Engineer: A cysteine sits in a loop at the binding site of this target, a CarD family transcriptional regulator from Bacillota.

The target sequence is: MFEKGDLVTYGCKGVCEVKNITTLNLEGIPKDRLYYEMQSMVNAGSRIFSPVGQEEKNAMRAVLTKEEAEELLGQLPECRLCWEKDERRREETYRRIINHSDARGMLCMIRTITDYGRERVLEGRRMPAMDSRYLKAAEDNLYAELSIAMEIPRSAFKEYMAARMGELSGALQAL

The starting minibinder, 64 residues long, is: MKTKVIYEAKNKDGKKAVVIYDEENKKVSVQDVDGIEIMTSKKSLEYALEQLKLAGYDDIKKIN

Analyst: Every structure and change in binding here is computed, not measured. The binder's fourth strand pairs with the target's backbone at Arg47 and Phe49, while its helix reaches target Arg95, Asn99 and Tyr134.

Engineer: The starting design is our incumbent, the best so far. Summarise what the binder mutation Ile36Val does.

Analyst: Essentially unaltered binding is predicted, so it is not kept. This fourth-strand residue retains its backbone hydrogen bond to target Phe49, and the shorter side chain trades target Ile29 for Leu26, one hydrophobic partner for another.

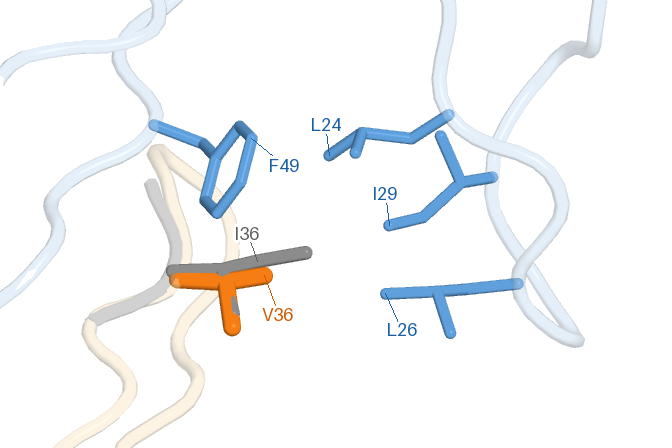
Ile36Val, with the old side chain gray, the new one orange, and target Leu24, Leu26, Ile29 and Phe49 blue. Each close-up shows one of several predicted models, with close polar atoms joined by dashes; the text counts only contacts that most of the models share.

Engineer: Does binding get worse or better with Glu8Phe and Gln31Glu?

Analyst: Worse, by prediction. Position 8, on the first strand, has no lasting target contact either way, and position 31, on the third, loses a glancing one with target Ile29. That hardly explains the decline.

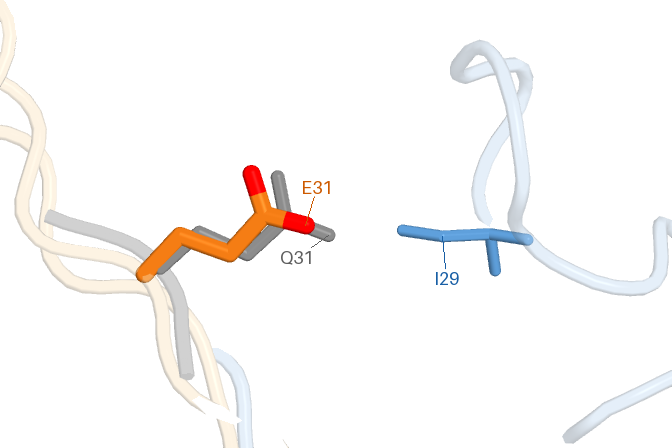
Gln31Glu beside target Ile29.

Engineer: If the binder carried Leu54Ile, would binding get stronger?

Analyst: Yes, it is predicted to, and this becomes the incumbent. The helix residue keeps its backbone hydrogen bond to target Asn99 and still rests against Tyr134, though no longer Ala137. Isoleucine's branching may fit this hydrophobic patch better, but no added contact shows why.

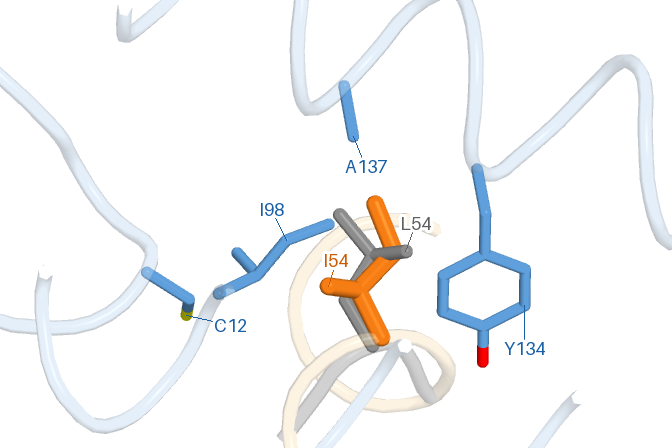
Leu54Ile among target Cys12, Ile98, Tyr134 and Ala137.

Engineer: With Met39Gln and Ile54Gln, is binding tightened or loosened?

Analyst: Greatly loosened, in the model, and no reliable bound arrangement emerges. Binder Met39, on the fourth strand, otherwise meets target Ser46, and Ile54 meets target Tyr134. Making both polar plausibly costs hydrophobic packing, though this trial cannot divide the blame.

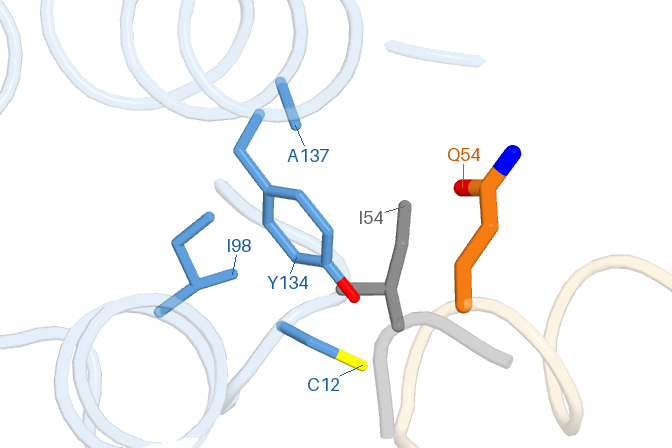
Ile54Gln with target Cys12, Ile98, Tyr134 and Ala137.

Engineer: Describe how Gln31Pro with Lys53Arg binds compared with the incumbent.

Analyst: It is expected to bind far more weakly. Proline loses the light contact with target Ile29, while arginine, in the helix, keeps lysine's backbone bond to target Arg95. Proline lacks an amide hydrogen and may disturb its strand, but neither mutation is isolated.

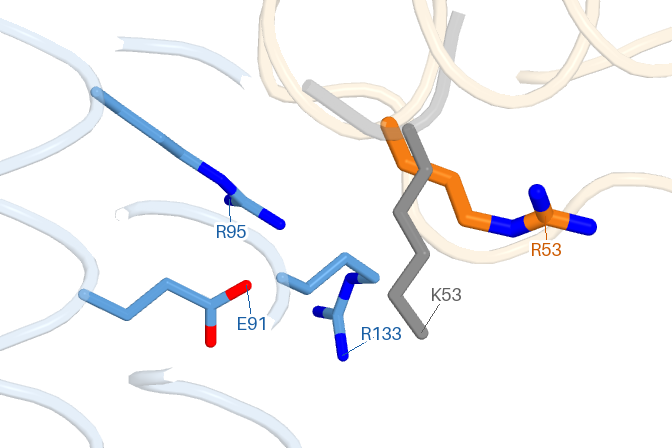
Lys53Arg near target Glu91, Arg95 and Arg133.

Engineer: Summarise the consequence of Leu49Phe.

Analyst: About the same predicted binding, so leucine stays. Neither side chain engages the target steadily from this helix position, which probably leaves the ring nothing to add.

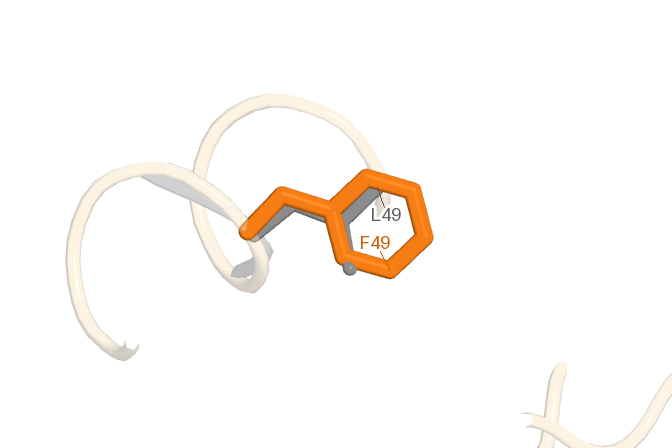
Leu49Phe, with no target residue near enough to draw.

Engineer: Is binding worse or better with Gln51Met?

Analyst: Most likely neither, the prediction says, and the incumbent stands. Glutamine in the helix only grazes target Cys12 and Lys13, whereas the less polar methionine settles against both. Closer contact need not bring a gain.

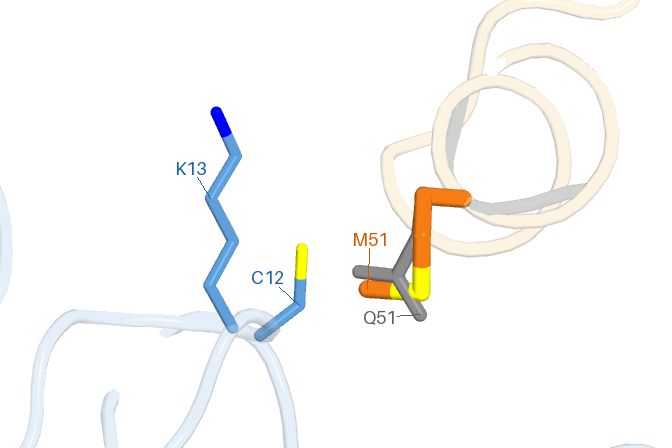
Gln51Met beside target Cys12 and Lys13.

Engineer: Would Ile54Arg make binding stronger?

Analyst: No, it is predicted to weaken sharply. Isoleucine lies against target Tyr134, but with arginine the binder cannot be placed with confidence. Alongside the leucine and glutamine variants, this suggests the patch favors a compact hydrophobic side chain over a polar or charged one.

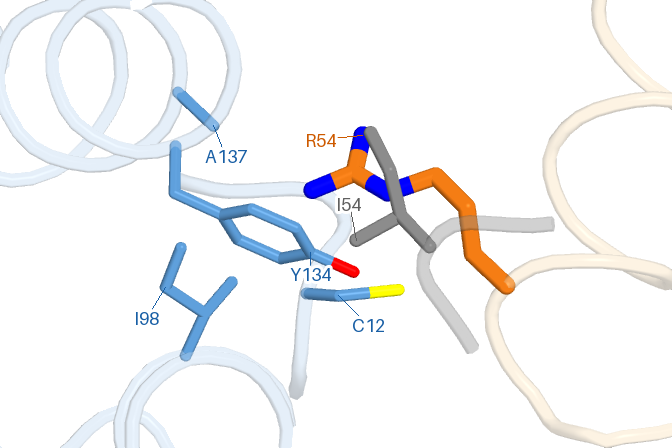
Ile54Arg with target Cys12, Ile98, Tyr134 and Ala137.

Engineer: Does Lys53Tyr tighten or loosen binding?

Analyst: Seemingly neither, as computed, so lysine stays. Tyrosine removes a positive charge near target Arg133, lies against that residue and Glu91, and hydrogen-bonds to the latter. The backbone bond to target Arg95 persists. These contacts do not explain the lack of gain.

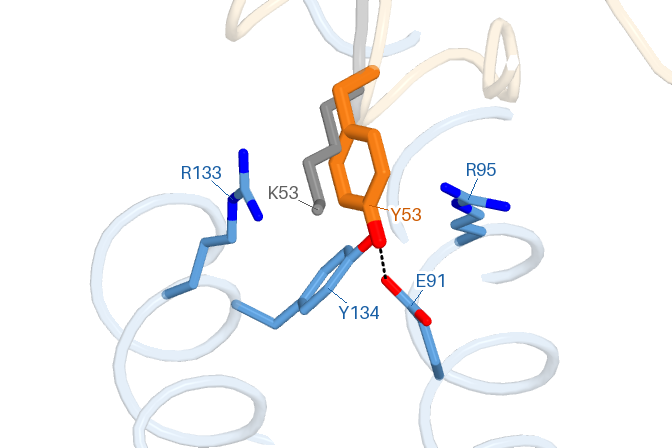
Lys53Tyr among target Glu91, Arg95, Arg133 and Tyr134.

Engineer: How does Tyr47Gln compare with the incumbent?

Analyst: It is predicted to bind much as the incumbent does, and is not adopted. This helix position swaps ring packing against target Asn43 for a hydrogen bond to it, apparently an even exchange.

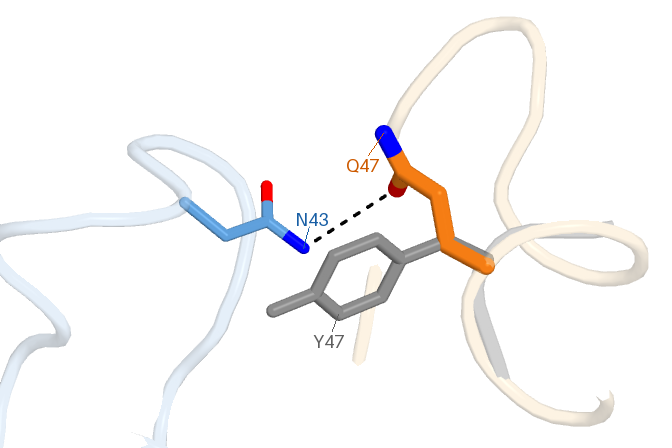
Tyr47Gln beside target Asn43.

Engineer: Summarise the effect of Gly35Met with Ile36Val.

Analyst: Enhanced binding is predicted, and both join the incumbent. The loop glycine only skims target Phe49 and Pro51, while methionine reaches target Tyr10 and Lys13. Valine keeps the strand pairing and nestles against target Leu26 and Phe49. Since Ile36Val alone changes little in the starting design, the gain may come from methionine's added packing or from the combination.

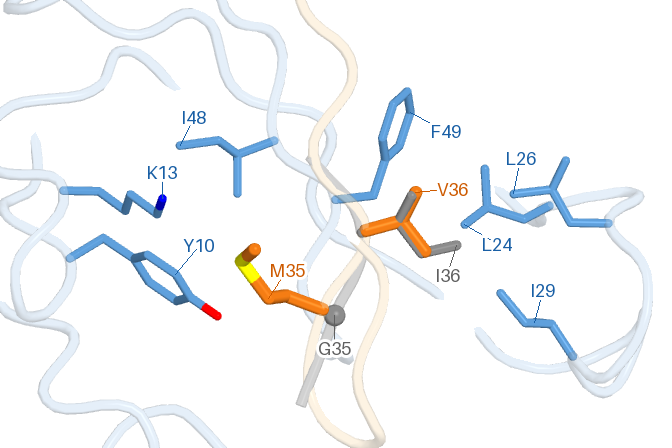
Gly35Met and Ile36Val with target residues including Tyr10, Lys13, Leu26 and Phe49.

Engineer: Does binding get worse or better with Ser44Gln and Gln51Met?

Analyst: Better, by prediction, and both are carried forward. Where serine has no stable contact, glutamine in the helix lies against target Asn43, with backbone-mediated hydrogen bonds to it and Ala44. Methionine meets target Cys12. Binder Glu37 gains a hydrogen bond to target Asn43, and binder Tyr47 reaches target Val42 and Asp140, although binder Met39 and Thr40 loosen from target Ser46 and Gly45. Gln51Met alone is neutral earlier, so glutamine's longer polar reach may be responsible, perhaps with methionine's help.

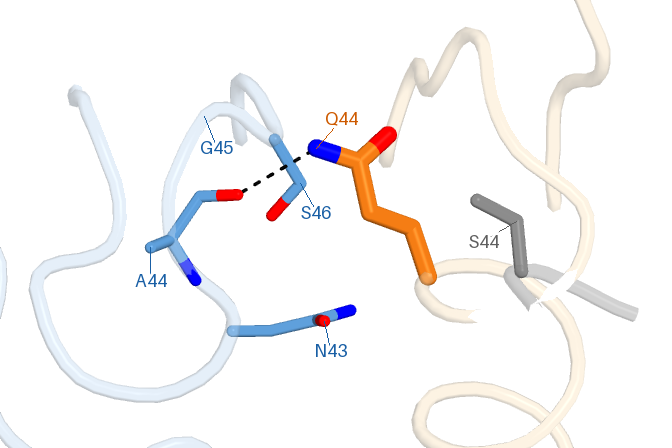
Ser44Gln beside target Asn43, Ala44, Gly45 and Ser46.

Engineer: If the binder carried Ala55Gly, would binding strengthen?

Analyst: No, it is expected to weaken instead. Both residues merely brush target Cys12 and Asn99, so direct contacts explain little. Glycine's flexibility may destabilise the helix beside binder Ile54.

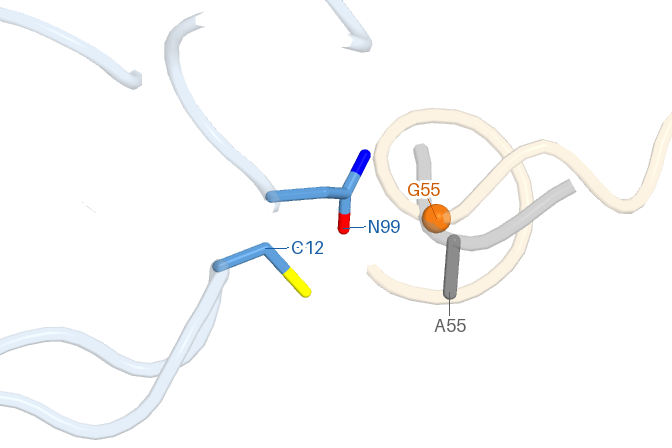
Ala55Gly near target Cys12 and Asn99.

Engineer: With Glu50Asp, is binding tightened or loosened?

Analyst: Much loosened, by the look of the model. Glutamate forms a salt bridge from the helix to target Arg133, and aspartate loses it. The charge is the same, but a side chain one carbon shorter apparently cannot span the gap.

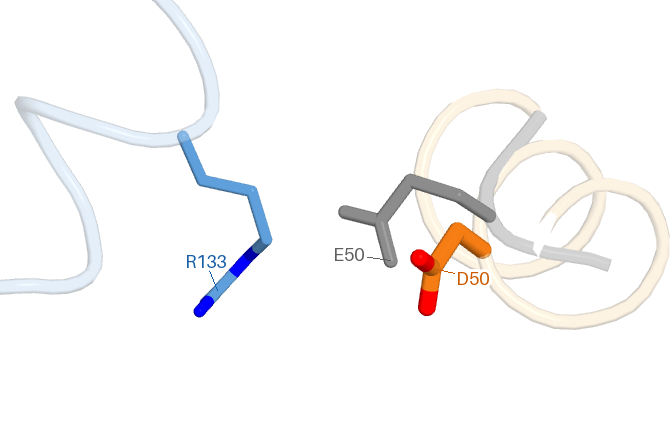
Glu50Asp with target Arg133.

Engineer: Describe how Ser41Gly binds relative to the incumbent.

Analyst: About equally, as modelled, so serine stays. Neither residue holds the target from this loop. Binder Met39 and Thr40 regain their contacts while bonds to target Asn43 rearrange. Similar shifts accompany Ala55Gly and Glu50Asp, so they probably do not explain those losses.

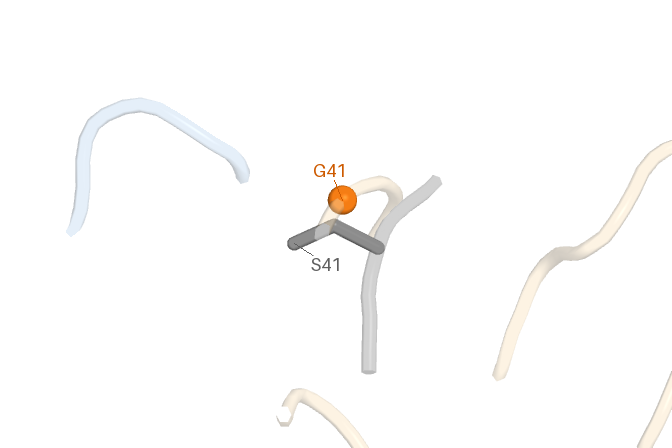
Ser41Gly, with no target residue close enough to show.

Engineer: Summarise what Ala48Glu with Lys53Arg does.

Analyst: Greatly reduced binding is predicted. Alanine in the helix scarcely reaches target Asn43, whereas glutamate hydrogen-bonds to it and forms a salt bridge with target Lys13. However, position 53 loses its backbone bond to target Arg95, and binder Gln44 loses its backbone-mediated bonds. Lys53Arg features in another poor trial, but never alone, so its role is uncertain.

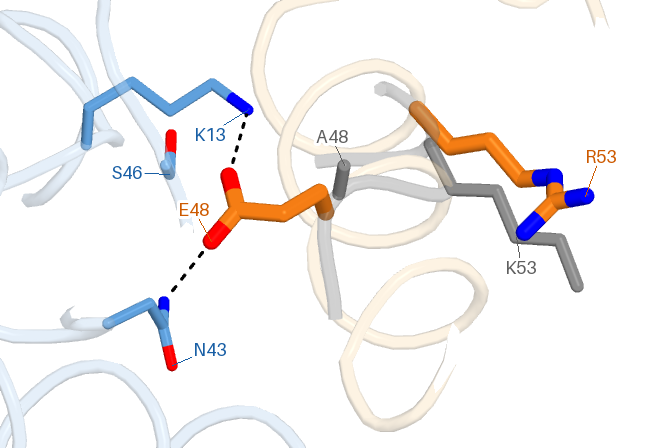
Ala48Glu and Lys53Arg, with target Lys13, Asn43 and Ser46.

Engineer: Is binding worse or better with Val18Ile and Met39Leu?

Analyst: Far worse, according to the prediction. Position 18, on the second strand, has no persistent target contact either way, and leucine sits more snugly against target Ser46 than methionine does. Binder Glu37 loses contacts with target Asn43 and Ser46, but similar losses occur in neutral trials. The contacts leave so large a drop unexplained.

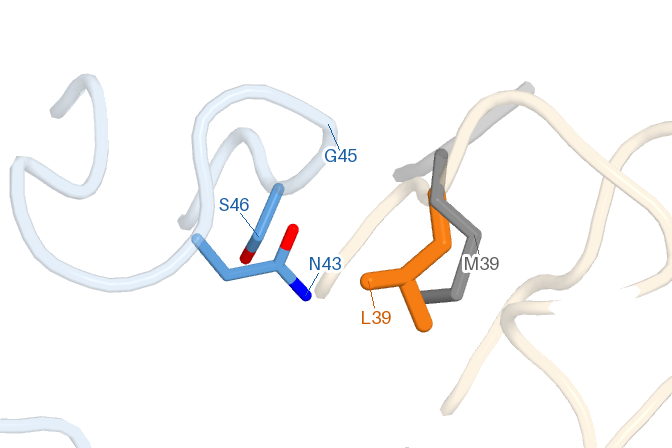
Met39Leu near target Asn43, Gly45 and Ser46.

Engineer: Which design is best overall?

Analyst: The one carrying Gly35Met, Ile36Val, Ser44Gln, Gln51Met and Leu54Ile. It is predicted to bind far better than the start, with a confidently modelled interface.

Its sequence is: MKTKVIYEAKNKDGKKAVVIYDEENKKVSVQDVDMVEIMTSKKQLEYALEMLKIAGYDDIKKIN

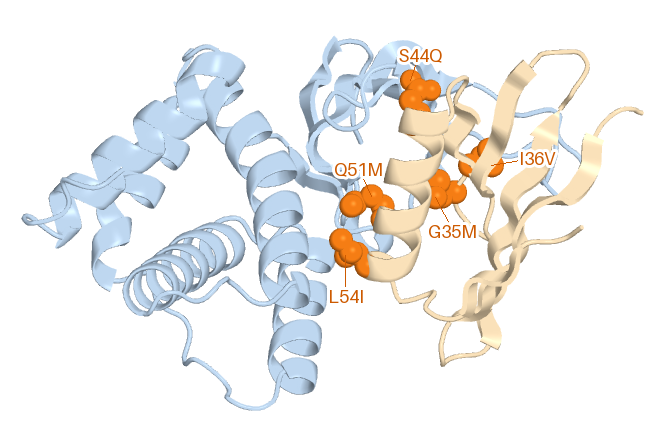
The whole complex, with the target pale blue, the binder pale orange, and side chains that differ from the start as orange spheres.

Engineer: What does this target want from a binder?

Analyst: The predictions favor a strand that pairs through binder positions 36 and 38 with target Phe49 and Arg47. Around it, they favor hydrophobic Met35 and Val36 together, with binder Glu37 facing target Lys13. Binder Asp34 and Asp58 add salt bridges to target Lys57 and Arg95, though none of these three acids is varied.

Along the binder's helix, they favor hydrophobic Ile54 against target Ile98 and Tyr134, a glutamate at 50 long enough to reach target Arg133, and polar Gln44 at target Asn43, paired with Met51 on target Cys12. Binder positions 41, 47 and 49 tolerate the substitutions tried, and 53 accepts tyrosine.

They disfavor arginine at 54, aspartate at 50 and glycine at 55. Glutamine at 54, arginine at 53, glutamate at 48 and the mutations at 8, 18, 31 and 39 warrant caution, but are seen only in pairs.